Fitting an antibody Fv to a PII-like signaling protein

This site poses a mixed chemical problem: bulky tryptophans that need covering sit on a largely helical surface beside arginines and a lysine that need water or polar partners. The target is a PII-like signaling protein from unclassified Parabacteroides. All structures and binding outcomes here were computed rather than measured.

Target sequence: MRTIRIYFEYGTKAGGLTRWQRAWNNRLANRLMKRCKEAGLQQVIFFNVEAGYLNGQAIQWGISEIPSPRKPQCLEITDTADNISTFLKTAKQLLENTRIIAVEKQEIIELSNL

Starting Fv: VH: EVQLVESGGGLIQPGGSLRLSCAASGLTISNNLLSWVRQAPGKGLEWVSVISNESDIGYADSVKGRFTISRDNSKNTLYLQMNSLRAEDTAVYYCARLSRDSSSWGQGTLVTVSS VL: DIQMTQSPSSLSASVGDRVTITCQASQDIEDYLNWYQQKPGKAPKLLIYDADELQTGVPSRFSGSGSGTDFTFTISSLQPEDIATYYCQQIYTPPFTFGQGTRLEIK

A model of the two together, with the target as the first chain:
Amino acid sequence: MRTIRIYFEYGTKAGGLTRWQRAWNNRLANRLMKRCKEAGLQQVIFFNVEAGYLNGQAIQWGISEIPSPRKPQCLEITDTADNISTFLKTAKQLLENTRIIAVEKQEIIELSNL
Amino acid sequence: EVQLVESGGGLIQPGGSLRLSCAASGLTISNNLLSWVRQAPGKGLEWVSVISNESDIGYADSVKGRFTISRDNSKNTLYLQMNSLRAEDTAVYYCARLSRDSSSWGQGTLVTVSS
Amino acid sequence: DIQMTQSPSSLSASVGDRVTITCQASQDIEDYLNWYQQKPGKAPKLLIYDADELQTGVPSRFSGSGSGTDFTFTISSLQPEDIATYYCQQIYTPPFTFGQGTRLEIK
């Protein structure tokens, strides 16, 4: 099992869009979640961020009803390395404006094996 | 709360002109994709025109060259200038914000074109 | 222009029935499809966006599915308040065309 974390800004638009599709409120988080579900990935969690920054930029505070376009977001995927590798290849264009970090050396603990 | 309020409808003769207005509150029209949609009495919905947050504009073929969509950001108001009106333009005209994860519609304003 | 062909044009069903409405695009529109409900004398209301995403506050008996050219809208258990006309709309590219509508009645 492998876990990856995909970081991007709230205002990030999904890649591969026409100018009309960019004009839609087509936030990357919504597109990624849908793609993950269609790919049949085992576990996908979207984290709501209270405060943070990416790429050394100014701190974004998360109190506003309308989030800053620079507010960080994180989508975490846990699945087999093969399933994650396949997903990343098929979604490559969608992910072009993201930062992807692999979480190393993890395992699933099955309570039935204890 | 998002509200869209249309005005400017009425009775007009063929060949005449009207300007429809859509006053917005609870949203900023310059940040949104805004459309005019019409519905002839007893008929289905027909998309008429759109203006994007980047000022890209589209029209249905049936109204190209006769209708002009515009906005005034200082008044937070969307407009539809309708020229050379025809009987088939008779409809309730709705102003709508159409987005992927939400939409808001006004109550509509009736335009009747008859001699 | 992308034509949206909606079926059936009208439909009568009983409370509790499963209702299915289909919409076919003349070209691939991916998941850029909305479903609207219009009750008599009112403006349309968005129910489903992106083919299968339920709008906030919409009851879970409503659902959508499909991608590409073939789309389905379903009411799992019809309620009396669901009397309306239902429309699909493609939002892939202008003109953002609607289907011709499906008028739903309760027996």

H: and L: mark the binder's heavy and light chains, each numbered sequentially rather than by an antibody scheme. Residues without a prefix belong to the target. The parent sequence means the best design so far.

1. L:D52N removed the charge from a CDR-L2 aspartate that formed a salt bridge with K34. Its predicted effect on binding was essentially nothing, and the parent sequence stayed. The asparagine hydrogen-bonded to K34, suggesting that a neutral polar partner was enough here.

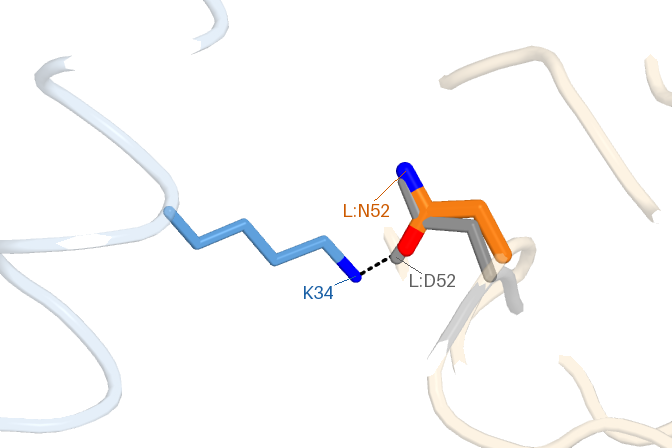
L:D52N beside target K34, with the old side chain gray, the new one orange and target residues blue. Only one of the repeated predictions is pictured each time, with dashes for its possible hydrogen bonds; a bond that most other predictions lack is treated as absent in the text.

2. H:D56S + L:P94Y changed a CDR-H2 aspartate that lay against R19 and W20, salt-bridging the arginine, and a CDR-L3 proline that also met W20. According to the prediction, the pair made the binder worse at holding the target, and it was dropped. No reliable pose emerged. Losing the charge pair or crowding W20 could have been responsible, but the edits were not separated.

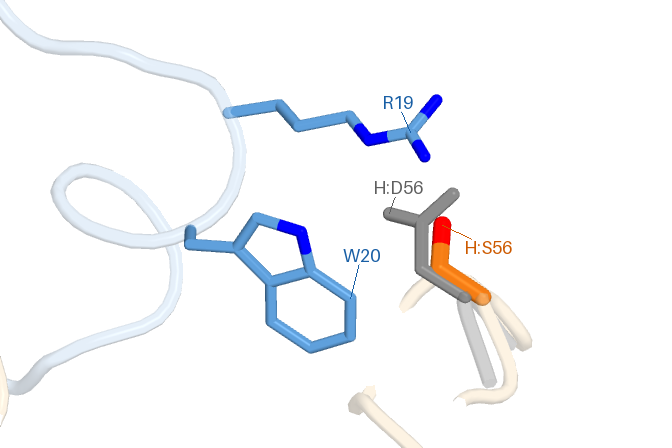
H:D56S with target R19 and W20, the mutant laid onto the parent's pose.

3. H:L98R put arginine in place of a CDR-H3 leucine that rested against W24. In this model, the edit appeared to leave the binder no better or worse at binding, so leucine stayed. The mutant's placement was too uncertain to show how the arginine was accommodated.

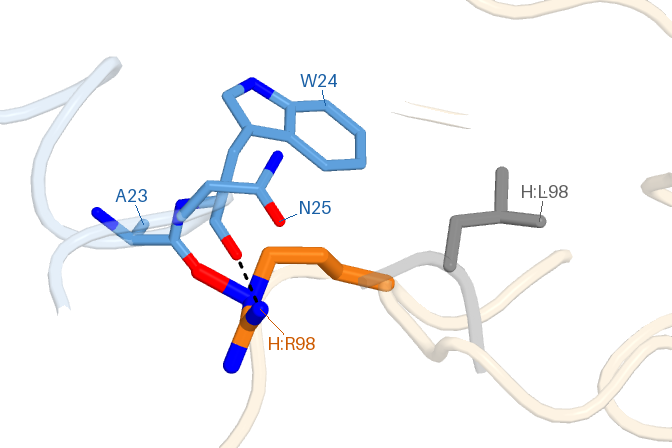
H:L98R with target A23, W24 and N25.

4. L:Y32A cut a CDR-L1 tyrosine that contacted Q21 back to a methyl side chain. Relative to the parent sequence, the mutant reduced predicted binding and was set aside. Its contacts could not be assigned with confidence, though the ring had probably supplied packing surface that alanine lacked.

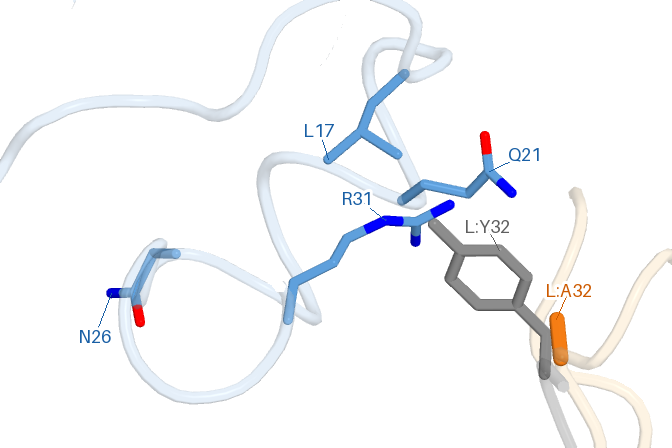
L:Y32A with target L17, Q21, N26 and R31.

5. L:F96Y added a hydroxyl to a CDR-L3 phenylalanine that packed against W20. The prediction had the binder holding the target better, and this mutant became the parent sequence. The tyrosine only grazed W20, so that contact did not explain the gain. Tyrosine keeps the ring while adding a hydrogen-bonding group, which may have suited the mixed surface.

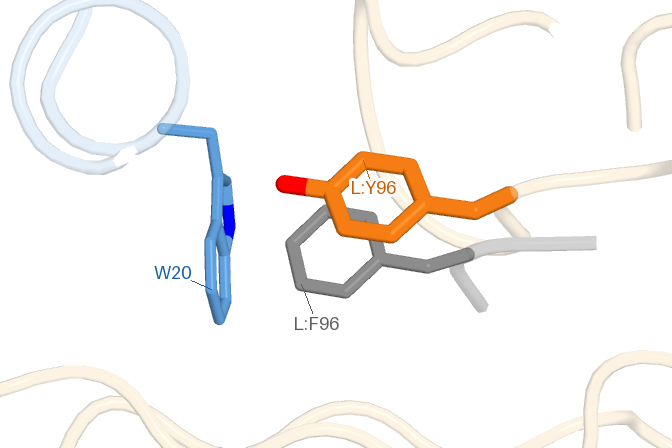
L:F96Y beside target W20.

6. L:E53D shortened a CDR-L2 acid that was in marginal contact with K34. Modelled binding appeared neither stronger nor weaker, and the edit was not kept. The aspartate did form a salt bridge with K34. That lysine already had acidic partners, so another may have added little.

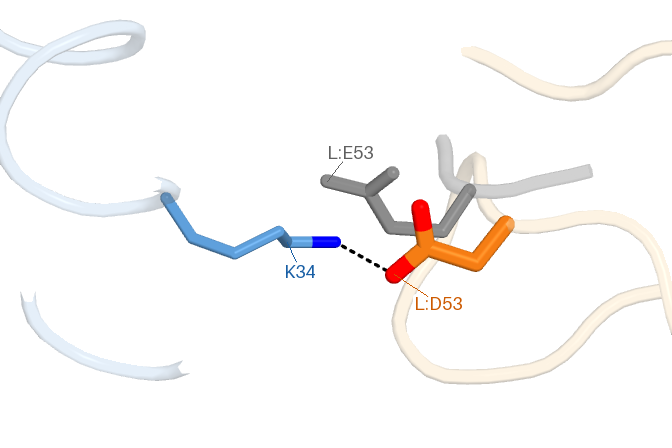
L:E53D beside target K34.

7. L:N34Q + L:Y92W lengthened a CDR-L1 asparagine that sat against W24 and enlarged a CDR-L3 tyrosine that brushed W20 and Q21. The computed effect was to reduce binding, and neither edit was retained. The tryptophan packed against Q21, while the glutamine had no consistent target contact. H:R100 gained a backbone-to-backbone hydrogen bond with W24 and contact with N26, but approached the similarly charged R31. L:Y32 and L:Y49 lost their packing with W24, and H:D101 lost its salt bridge with R27. Poorer coverage of W24 was one plausible cost.

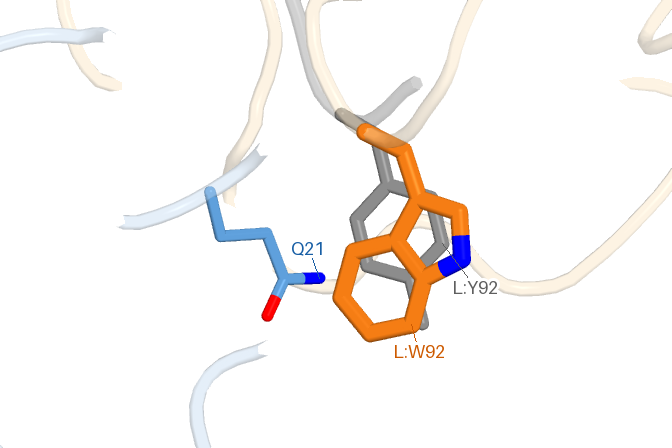
L:Y92W beside target Q21.

8. L:D31Y replaced a CDR-L1 aspartate that salt-bridged R31 and K34 and leaned on K34, but also lay near the negative E38. According to the prediction, the binder held the target about as well as before, so the parent sequence stood. The tyrosine hydrogen-bonded to R31 and packed against both basic residues, while L:Y49 came away from W24. New packing and relief of repulsion may have balanced the losses.

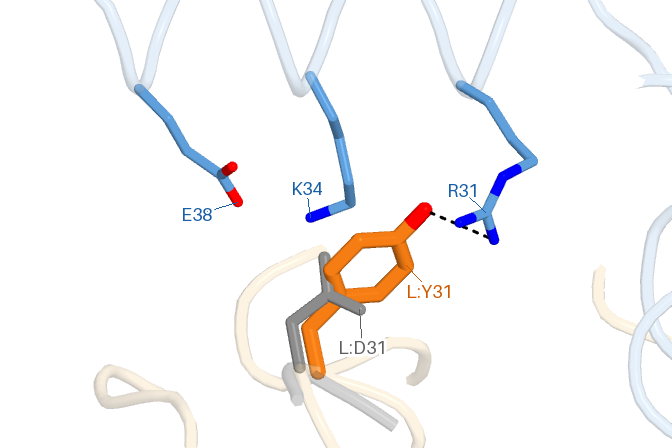
L:D31Y with target R31, K34 and E38.

9. H:I57L + L:Y32L changed a CDR-H2 isoleucine at the fringe of W20 and the CDR-L1 tyrosine, which in this parent contacted both Q21 and W24. In the model, the pair appeared to leave the binder worse at binding, and it was discarded. There was no dependable pose. Together with L:Y32A, this hinted that the tyrosine ring mattered, although the heavy-chain edit could have contributed.

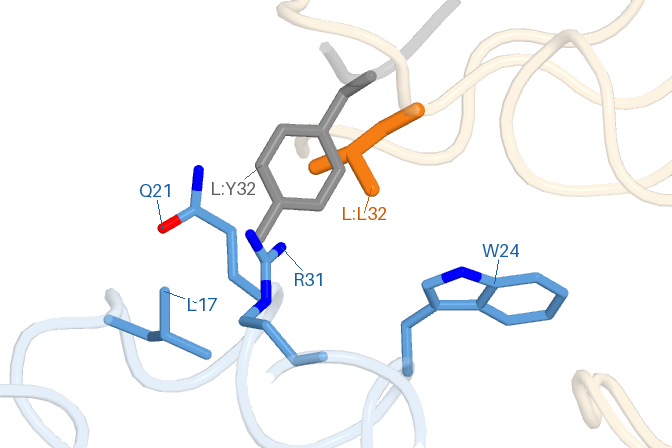
L:Y32L with target L17, Q21, W24 and R31.

10. H:D56V + H:G58V put valines at two CDR-H2 positions: the aspartate that paired with R19 and lay against R19 and W20, and a glycine that scarcely reached W20. Predicted binding fell sharply relative to the parent sequence, which was kept. The mutant could not be placed reliably. Valine cannot form the salt bridge, and its branched side chain may fit poorly where glycine sat, so either edit could have hurt.

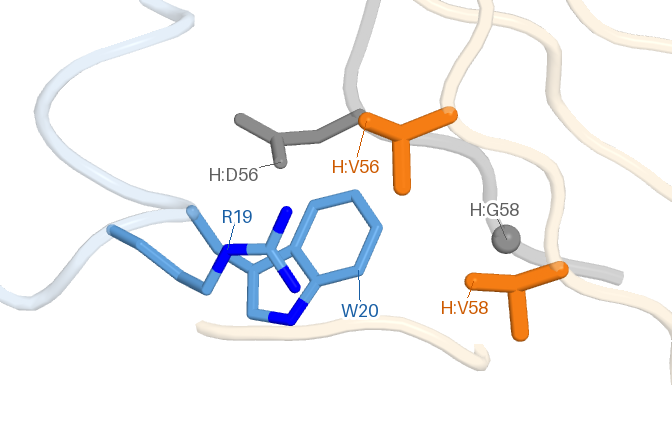
H:D56V + H:G58V with target R19 and W20.

11. H:L98Y swapped the CDR-H3 leucine against W24 for an aromatic residue. The prediction made the binder no better or worse at holding the target, and leucine again stayed. The tyrosine also packed against W24. Since arginine had been tolerated too, this position seemed to accept quite different side chains of substantial size.

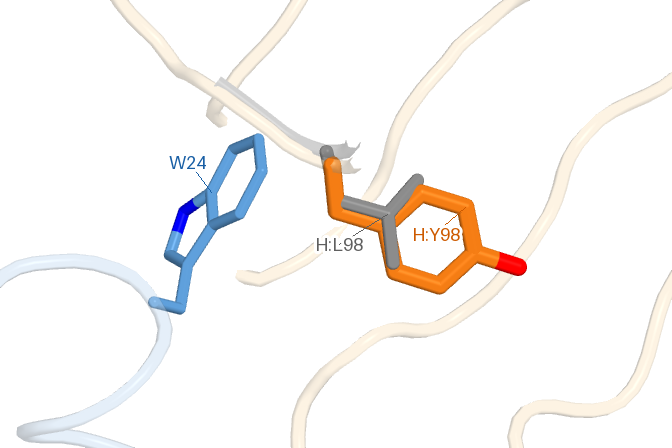
H:L98Y beside target W24.

12. H:V50Y introduced a large ring at a CDR-H2 valine that touched W20. In this model, the edit appeared to leave the binder far worse at binding, and it was rejected. No trustworthy pose was available. A reasonable inference was that valine occupied a tight space beside W20 where tyrosine would not fit.

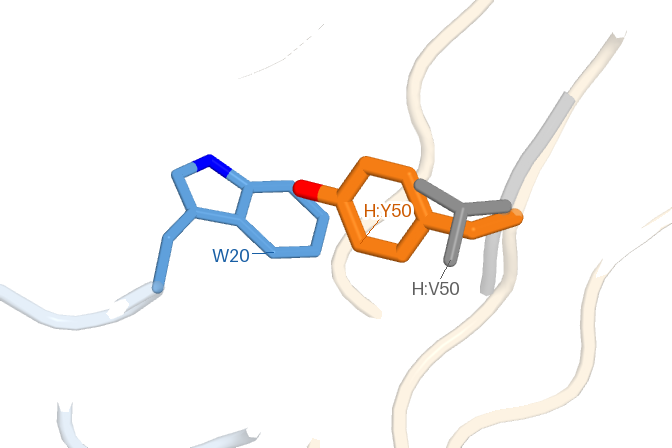
H:V50Y with target W20, the mutant laid onto the parent's pose.

13. L:I91K + L:Y92D placed opposite charges side by side in CDR-L3, where isoleucine had packed against W24 and tyrosine had skimmed W20 and Q21. The effect on predicted binding was a large improvement, and both edits joined L:F96Y in the parent sequence. The lysine kept the W24 packing, and the aspartate hydrogen-bonded to Q21. H:R100 traded its packing against W24 for a backbone-to-backbone hydrogen bond with it, and gained contact with N26 and a hydrogen bond to N30. H:L33 lost its W20 packing, and H:D101 its R27 salt bridge. Lysine's long chain can lie along an indole ring, and aspartate suits a glutamine amide, so either edit or the wider rearrangement could have helped.

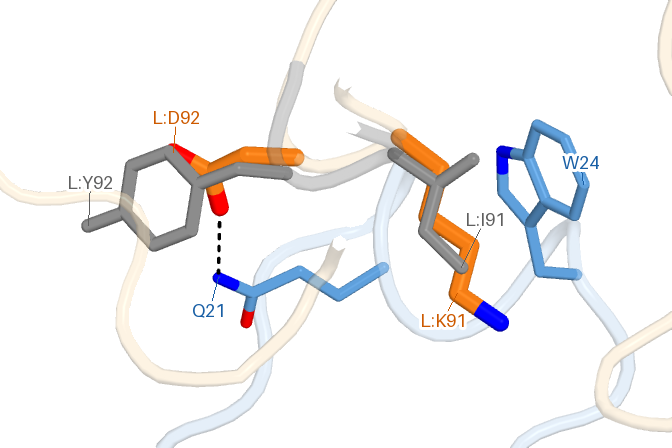
L:I91K + L:Y92D with target Q21 and W24.

14. L:N34D + L:Y96H altered an asparagine that now only grazed W24 and the tyrosine that, in this parent, both packed against W24 and hydrogen-bonded to it. According to the prediction, the binder became far worse at holding the target, so neither edit was carried forward. Histidine kept the packing without the hydrogen bond, and the aspartate found no stable target partner. H:R100 lost its N26 and N30 contacts. Meanwhile H:S52 met W20, L:Y32 met W24, and L:K91 gained a backbone hydrogen bond with W24. The lost hydrogen bonds, or a poorly solvated new charge, may have outweighed those additions.

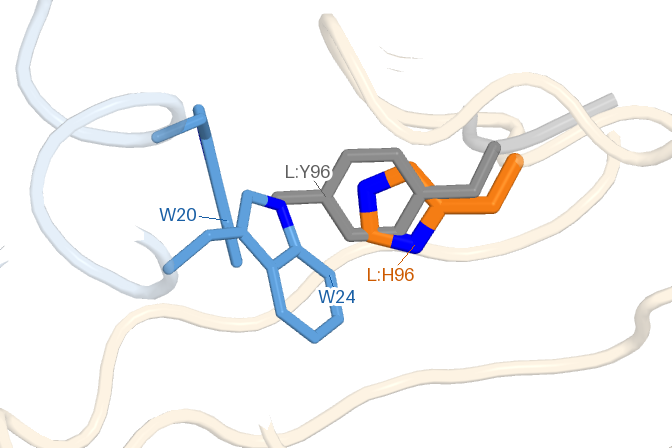
L:Y96H with target W20 and W24.

15. H:N31R put a long, positive side chain at a CDR-H1 position with no persistent target contact. Modelled binding appeared about the same, and the parent sequence was unchanged. The arginine just reached I66, probably too lightly to matter.

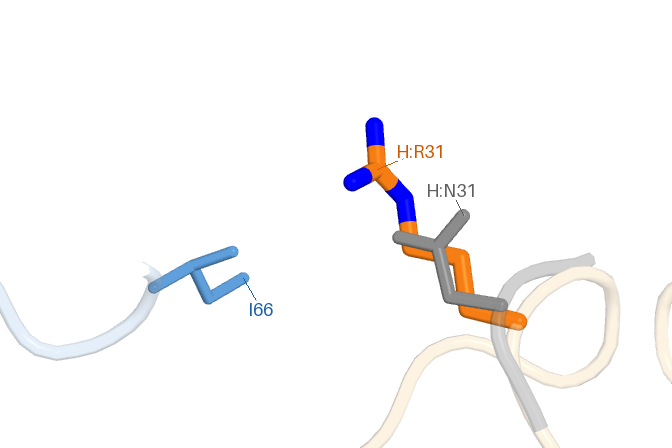
H:N31R beside target I66.

16. H:S99L + L:D50T changed a CDR-H3 serine in slight contact with W24 and N25, and a CDR-L2 aspartate that met K34 through packing and a backbone hydrogen bond. The mutant greatly reduced predicted binding and was dropped. Its pose was uncertain, leaving crowding near W24 and a less favorable environment for K34 as untested explanations.

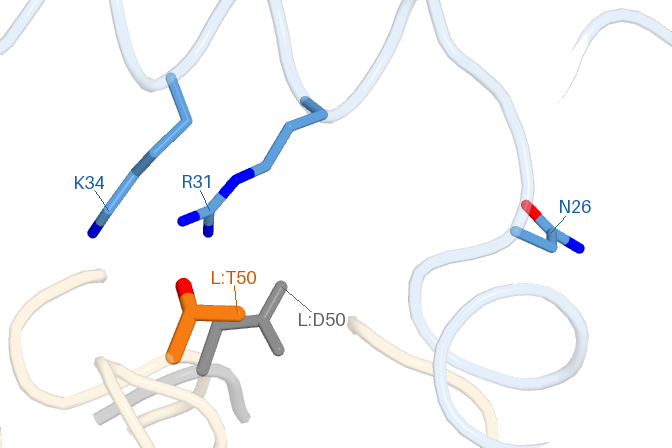
L:D50T with target N26, R31 and K34.

The best design overall was mutant 13, carrying L:I91K + L:Y92D + L:F96Y. It was predicted to bind far better than the starting Fv, with moderate confidence in the modelled interface.

Final Fv: VH: EVQLVESGGGLIQPGGSLRLSCAASGLTISNNLLSWVRQAPGKGLEWVSVISNESDIGYADSVKGRFTISRDNSKNTLYLQMNSLRAEDTAVYYCARLSRDSSSWGQGTLVTVSS VL: DIQMTQSPSSLSASVGDRVTITCQASQDIEDYLNWYQQKPGKAPKLLIYDADELQTGVPSRFSGSGSGTDFTFTISSLQPEDIATYYCQQKDTPPYTFGQGTRLEIK

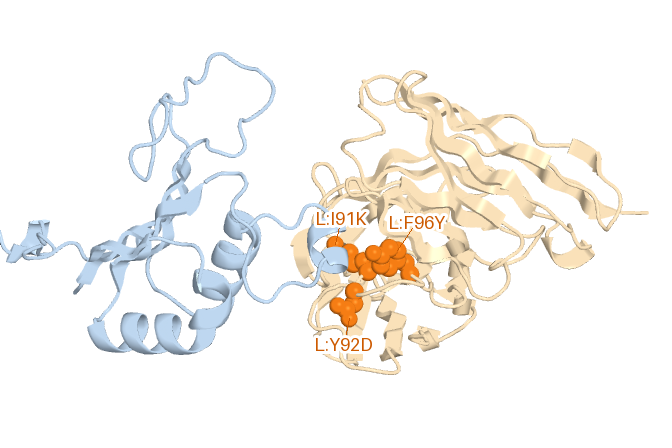
The whole final complex, with the target pale blue, the binder pale orange and side chains that differ from the start as orange spheres.

The predictions favored a binder that covered both target tryptophans and paired the polar groups around them. At W24, that meant tyrosine at L:96, the only individually isolated gain, with packing from H:L33, H:L98 and L:K91. Lysine at L:91 was favored together with aspartate at L:92, which hydrogen-bonded to Q21. H:R100 supplied hydrogen bonds to the W24 backbone and N30, while H:98 tolerated leucine, arginine or tyrosine. Around W20, the favored arrangement kept compact residues at H:V50 and L:P94, with an acid at H:56 for R19.

Toward R31 and K34, the predictions favored keeping the L:Y32 ring beside the acidic patch of L:D31, L:D50, L:D52 and L:E53. The charge at L:31 or L:52 could give way to a hydrogen-bonding side chain, and an extra salt bridge alone brought no predicted gain. The clearest things to avoid were a large ring at H:50 and truncation of L:Y32. Replacing H:D56, L:N34, L:D50 or L:Y96 also looked risky, though that evidence came only from paired edits.